# Reading a nanobody interface with tbc-8

The target, from the Caenorhabditis elegans Rab GTPase-activating protein tbc-8: INTKEVRRMAWPYLLGLFEWNESPESRLEQFTSQYWQDIEEWRVLEAEVRRRDEEAFRAARARKAASPVREESCDVFEDPNEPTCSQHYDRENLITLFRANLHRIDKDVERCDRNLMFFSNKDNLESLRRVMYTYVRRNLEEGYTQGMCDLLAPLLVTFEDEALTLECFSLLMLRQRGKFPQRPGMSKCLLNLRSLIQVVDPQIYALISDIDYAQALSFAFRWFLLDFKRELSYECTYKVWEVIWAAQ

The starting binder, a 125-residue nanobody: EVQLVESGGRLVRTGGSLRLSCAASGFTFDWYAMGWFRQAPGKEREVVAAISRSGDSTWHADFVKGRFTISRDNAKNTVYLQMNSLKPEDTAVYYCAADFSYGEDLYTPSAYDYWGQGTQVTVSS

This is the structural model for those sequences.
């Protein structure tokens, strides 16, 4: 059994999808059934989004050729103070919100790790898109944040199963938001991670030395993912993730 | 690597016809709107025609309306410009360009993500 097959079996347990004494077969069937049901539901919304994209194209004319400077600030979500309201959007607001998210996803998927042979295959890019669309549809209040595809891609490469990838990604995102209970041994693993950061980048270490361990883990996970991915192979990235996940 | 490669530019007589092709690689072609631009010596690039990613919607500049037709074949990753009733004023380097933007405001040259090297079209009297 190669390392990828071991990871495929172990990562769902490390992420907390399954308990170690659990036999997962019926749950895997449920995940797959729900996943495709979710796809059928948002495909209706996607069709309307694409109709609006065609309308926007027709409305845009050469008369607007000298458009204002376009600012690229994909890290700015400027309204965390949305009113506390029902998750029931009227259809027009739902379509508008979904459209904005789909545009962000499409751009990031197009740019995602094209150096990997896995993503040179268009079908695999479409798999990545489908999983990300489904996640965002389930979590529309939070929406898409730039860089989510970089976290999703390694899971898809490892599992090659869209439904399992979605469920594991959902748990990964919950860990980043700090909603999981602290696990035994987390402090020790966080100290090991802090020591690694101290060796690799003392300037970053100085910035995070006063942060609570759970916040430090979330910060380090996101920061290391973005920087390690640029400078490390997927294999090195997976080993760092396994250490982080085991600490939680 | 992203590439847009134009072909088909040549010398033609006034009133003649010419078809330009632009072959795309290194990106997901059917996710991009495509445009044809032209640039005469000493002038700025100007949009000639544009086509939505699906091909369902097209736009043509008034100075080529009725004479030029943009089209695309997403199976072949190729966009075309059929040029009829050519005039000496159509003499220029023609470029294809790809636009991933979904915005309702049209971004012209600065909004396009990828550009070809251009193909020379010369229309003689």
């Amino acid at each position: 059994i190669n390392t990828k097959e071991v990871r495929r079996m172990a990562w769902p347990y490390l992420l907390g999808l399954f308990e170690w004494n659990e036999s997962p077969e019926s749950r895997l069937e449920q995940f797959t059934s729900q996943y495709w049901q979710d796809i059928e539901e948002w495909r209706v919304l996607e069709a309307e989004v694409r109709r609006r994209d065609e309308e926007a194209f027709r409305a845009a004319r050469a008369r607007k050729a000298a458009s204002p400077v376009r600012e690229e600030s994909c890290d700015v979500f400027e309204d965390p103070n949305e009113p506390t309201c029902s998750q029931h959007y009227d259809r027009e607001n739902l379509i508008t919100l979904f459209r904005a998210n789909l545009h962000r996803i499409d751009k990031d998927v197009e740019r995602c790790d094209r150096n990997l042979m896995f993503f040179s295959n268009k079908d695999n890019l479409e798999s990545l898109r489908r999983v990300m669309y489904t996640y965002v549809r389930r979590n529309l209040e939070e929406g898409y944040t730039q860089g989510m595809c970089d976290l999703l891609a390694p899971l898809l490469v490892t599992f090659e199963d869209e439904a399992l990838t979605l469920e594991c990604f959902s748990l990964l995102m919950l860990r980043q938001r700090g909603k999981f209970p602290q696990r035994p041994g987390m402090s020790k693993c966080l100290l090991n991670l802090r020591s690694l950061i101290q060796v690799v980048d003392p300037q970053i270490y100085a910035l995070i030395s006063d942060i609570d361990y759970a916040q430090a883990l979330s910060f380090a996970f996101r920061w290391f993912l973005l920087d390690f991915k640029r400078e490390l192979s997927y294999e090195c990235t997976y080993k760092v993730w396994e250490v982080i996940w085991a600490a939680q | 690597e992203v590439q847009l490669v134009e072909s088909g530019g040549r010398l033609v007589r006034t009133g003649g016809s010419l078809r330009l092709s632009c072959a795309a690689s290194g990106f997901t072609f059917d996710w991009y709107a495509m445009g044809w631009f032209r640039q005469a010596p000493g002038k700025e690039r100007e949009v000639v025609a544009a086509i939505s990613r699906s091909g369902d919607s097209t736009w043509h500049a008034d100075f080529v309306k009725g004479r030029f037709t943009i089209s695309r074949d997403n199976a072949k990753n190729t966009v075309y410009l059929q040029m009829n009733s050519l005039k000496p004023e159509d003499t220029a380097v023609y470029y294809c360009a790809a636009d991933f933007s979904y915005g309702e405001d049209l971004y012209t040259p600065s909004a396009y993500d990828y550009w070809g090297q251009g193909t020379q079209v010369t229309v003689s009297s």

The site is largely helical and rich in charges. The binder's CDR1 loop lies by target R50, D106 and E110, CDR2 meets target E54, F57 and R61, and CDR3 spans from target A60 to K107. Numbering runs sequentially along each chain, following no antibody scheme.

All structures and binding effects here are computed, not measured. Each step makes one or more swaps in the template, the best binder so far.

## The loops facing target E110 and F57

Step 1. Would F100S likely compromise the binder's hold on the target?

Prediction: Yes, severely. In CDR3, F100 rests against target D106, K107 and E110, whereas serine only grazes K107. Binder W31 also leaves target D106, though CDR1 gains contacts elsewhere. Serine is probably too short to engage this patch. The template keeps F100.

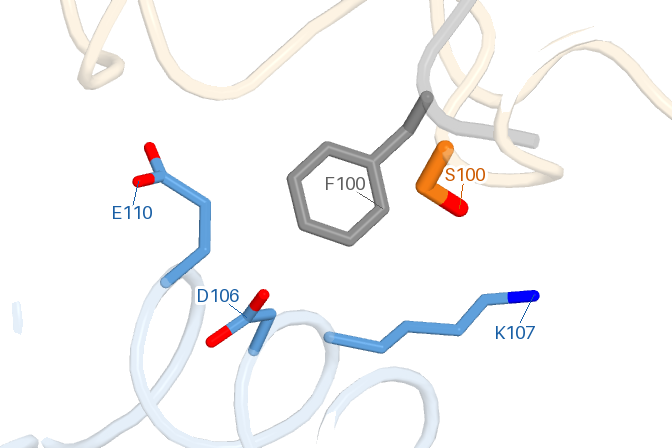
F100S beside target D106, K107 and E110, with the old side chain gray, the new one orange and target residues blue. Here and below, any dashes link polar atoms that lie close in one sampled model; a bond that most other predictions lack is treated as absent in the text.

Step 2. Is the variant with T28R, R53W and S101D going to bind the target worse?

Prediction: No, about equally. The pose shifts. In CDR1, R28 trades threonine's hydrogen bonds to target E110 for a salt bridge to D106 and a hydrogen bond to Y133, but approaches positive R50 and R129. In CDR2, W53 replaces a like-charge encounter with packing against target R50 and D53. In CDR3, the previously idle position 101 pairs with target R99. Binder W31 and Y32 lose contacts, so gains and losses may cancel. Nothing carries forward.

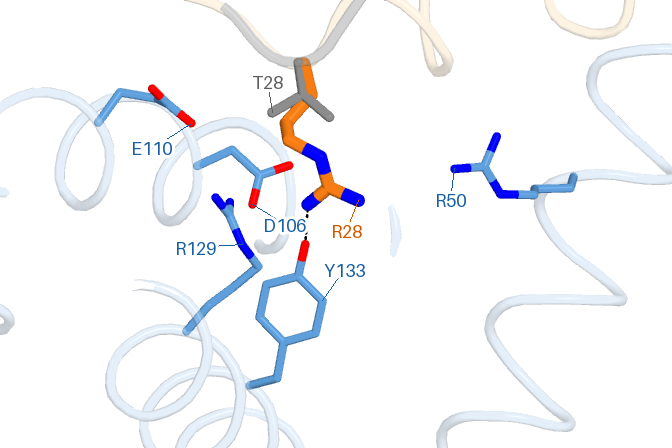
T28R, with the old binder laid onto the new pose, among target R50, D106, E110, R129 and Y133.

Step 3. Would A33V tighten or loosen the grip on the target?

Prediction: Tighten it. Alanine at this CDR1 position scarcely reaches target F57, while valine sits against the ring. Its extra methyl groups plausibly improve the nonpolar fit. V33 enters the template.

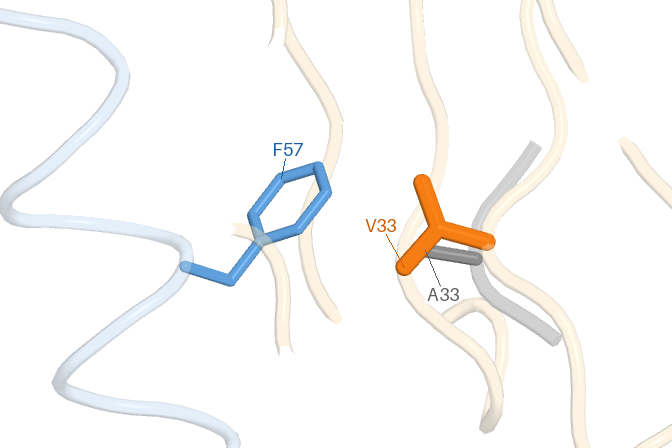
A33V beside target F57.

Step 4. Would the variant with V33A and S101L be preferred over the template for engaging the target?

Prediction: No, the template binds far better. Returning to alanine surrenders the packing against target F57. The loss exceeds valine's earlier gain, suggesting that leucine also hurts, but the contacts do not say why: neither S101 nor L101 steadily touches the target. Both swaps are dropped.

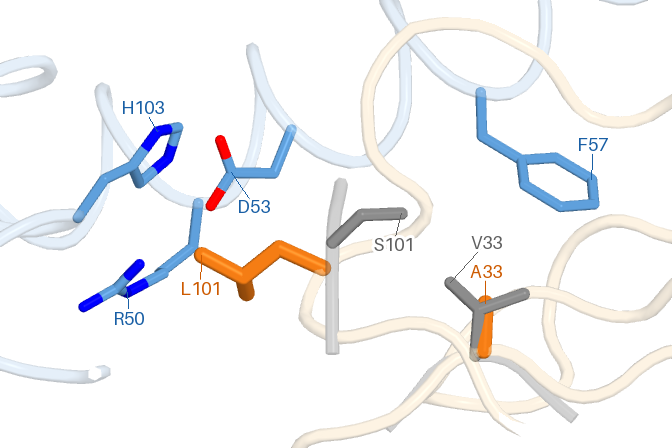
V33A and S101L with target R50, D53, F57 and H103.

## CDR1 and CDR2 around target R50 and E54

Step 5. True or false: V33A with R53W would cost the binder some of its binding.

Prediction: True, binding is lost. W53 removes a positive charge beside target R50, lies against R50 and D53, and hydrogen-bonds to the R50 backbone and E54. Binder A33 still meets target F57, with a smaller side chain, but CDR1 loses polar links to target E110, R114 and K122. Tryptophan's contacts apparently fail to repay these changes. The template stands.

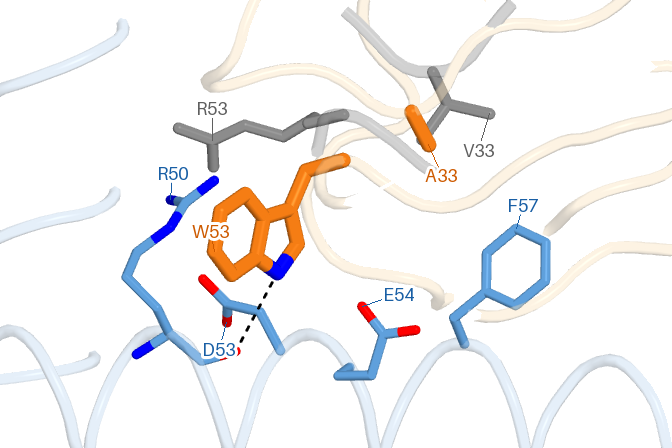
R53W and V33A with target R50, D53, E54 and F57.

Step 6. Would V33A, R53W and D56G together likely compromise the hold?

Prediction: Yes, they likely weaken it. Binder A33 and W53 behave as in step 5, and the same CDR1 links disappear. Glycine removes CDR2's negative charge near target E54 but hardly contacts anything. Relieving that repulsion seems insufficient to rescue the combination, which is set aside.

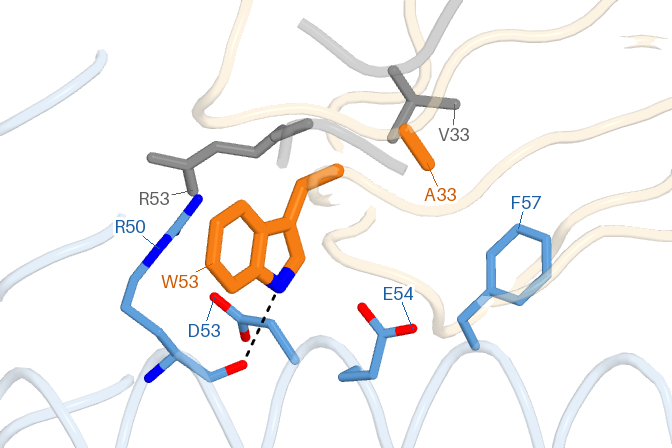
R53W and V33A in this variant, beside target R50, D53, E54 and F57.

Step 7. Is the variant with T28R, V33A, R53W and D56E going to bind worse?

Prediction: No, slightly better. Binder R28 gives up threonine's side-chain bonds to target E110 and R114 but keeps the backbone bond to E110. It forms a salt bridge with target D106, hydrogen-bonds to Y133 and lies along R129 despite their like charges. Binder E56 remains near target E54, yet its longer side chain reaches R58 for a salt bridge. Binder A33 still meets target F57, and W53 covers target R50 and D53.

Only T28R and D56E separate this variant from step 5, so that pair appears helpful here, though neither can be credited alone. All four swaps enter the template.

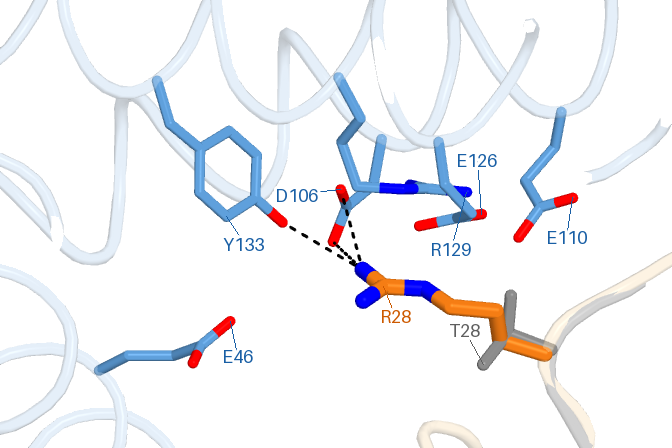
T28R, with the old binder laid onto the new pose, among target E46, D106, E110, E126, R129 and Y133.

## CDR3 around target A60

Step 8. Would A33S, E56D and L106F tighten or loosen the grip?

Prediction: Neither, likely. Binder S33 touches target F57 as alanine does. In CDR3, F106 extends leucine's contact with target F57 and A60 to R61, while the shorter binder D56 loses the bridge to target R58. Broader packing may offset the lost charge pair. The template is unchanged.

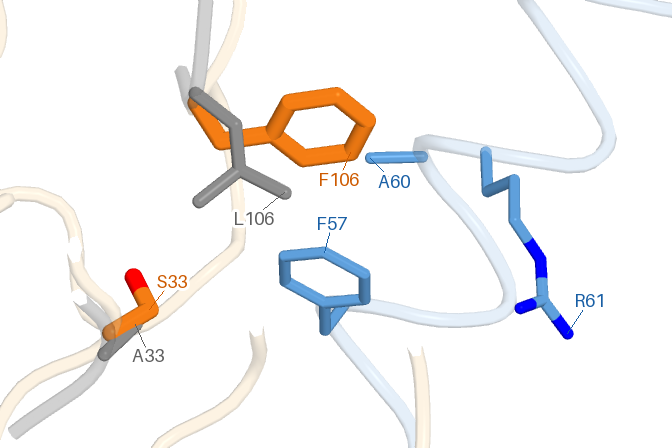
L106F and A33S with target F57, A60 and R61.

Step 9. Would the variant with E56D and Y107W be preferred over the template?

Prediction: No; neither binds better. Binder Y107 hydrogen-bonds to the backbone of target A60 and R61 and leans on A60 and K64. Tryptophan loses those bonds but adds packing against R61, and E56D again forfeits the bridge to target R58. The larger ring may compensate. Neither swap is kept.

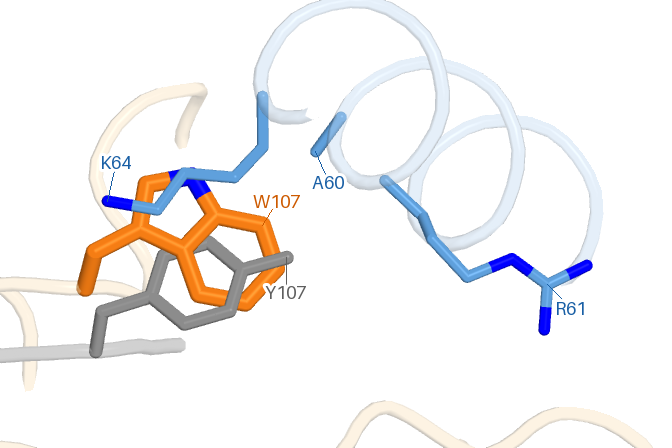
Y107W beside target A60, R61 and K64.

Step 10. True or false: H60Y, A98R and L106F would cost the binder some binding.

Prediction: False; it gains slightly. Where binder A98 makes no lasting contact, arginine forms a salt bridge with target E110. F106 again adds target R61 to its packing, and framework position 60 stays out of contact. Elsewhere, binder D30 pairs with target R50. Charge pairing and a broader ring are plausible contributors, but no swap is isolated. All three join the template.

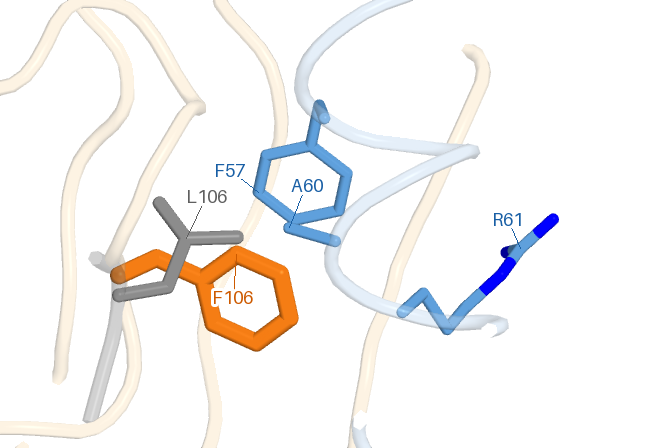
L106F beside target F57, A60 and R61.

Step 11. Would E104Q likely compromise the hold?

Prediction: Yes, slightly. Binder E104 rests on target A56 and forms a salt bridge with R99. Glutamine loses both, keeps the backbone bond to target R63, and finds D75 and F77 instead. Since the two side chains are similar in size, the negative charge probably matters. E104 stays.

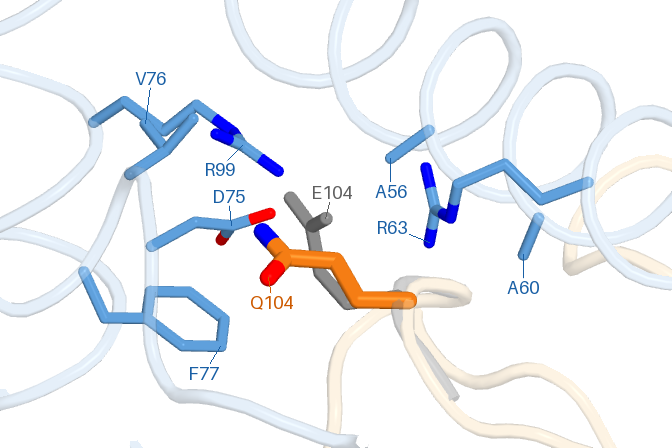
E104Q among target A56, R63, D75, F77 and R99.

## The aromatics near target K107 and E110

Step 12. Is the F27Y variant going to bind worse?

Prediction: No, about equally. Either ring at this CDR1 position merely brushes target E110, and tyrosine also skims K122. The added hydroxyl seems to find no firm partner. F27 stays.

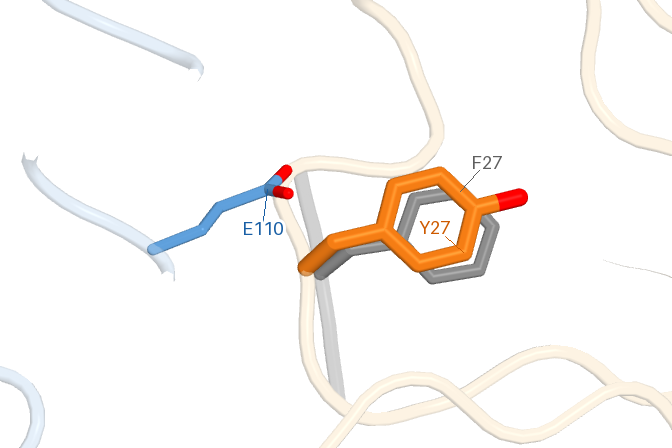
F27Y beside target E110.

Step 13. Would F27Y, W31F and F63S tighten or loosen the grip?

Prediction: Probably neither. Binder W31 lies against target E46 and R50, while phenylalanine meets R50, D106 and R129. Binder Y27 remains peripheral, and framework position 63 has no lasting contact either way. The smaller ring seems to find an adequate alternative seat. The template stands.

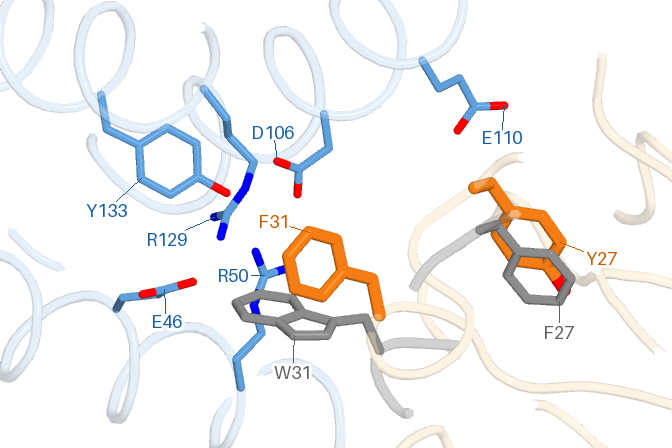
W31F and F27Y with target E46, R50, D106, E110, R129 and Y133.

Step 14. Would the variant with F27Y and F100E be preferred over the template?

Prediction: No; they bind about alike. Binder Y27 again only brushes target E110. E100 replaces the ring's packing against target K107 with a salt bridge to it. Set beside step 1, this suggests that either packing or charge can serve where serine offers little, although the templates differ. Neither swap is kept.

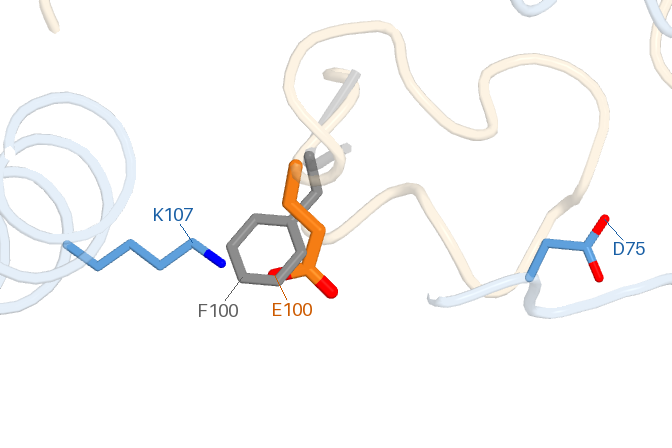
F100E with target D75 and K107.

## The interface as a whole

The best design comes from step 10. It carries T28R, R53W, D56E, H60Y, A98R and L106F, and is predicted to bind far better than the start, with a confidently modelled interface.

Its sequence: EVQLVESGGRLVRTGGSLRLSCAASGFRFDWYAMGWFRQAPGKEREVVAAISWSGESTWYADFVKGRFTISRDNAKNTVYLQMNSLKPEDTAVYYCARDFSYGEDFYTPSAYDYWGQGTQVTVSS

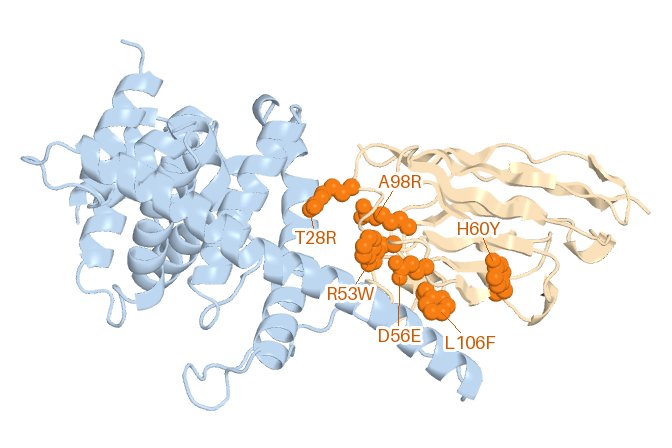
The final complex, with the target pale blue, the binder pale orange and side chains that differ from the start as orange spheres.

What does this target want? The predictions favor packing along the helix bearing target F57. Binder W31 and W53 cover target R50, binder F106 covers target F57 to R61, and binder W59 and Y107 meet target K64. Nearby, binder S52, S54 and S57 hydrogen-bond to target E54, and binder Y102 lies across target D53, H103 and K107. Valine is favored over alanine at binder position 33 when tested alone, although the best design has alanine.

They also favor complementary charges: acids at binder positions 30 and 104 facing target R50 and R99, and arginine at 98 facing target E110. Binder R28 and E56 are supported only in combination, and their salt bridges do not persist in the final model. Binder position 100 appears to need a side chain that engages target K107, whether aromatic or acidic. The predictions argue against serine there, against neutralizing E104 and, less certainly, against leucine at 101.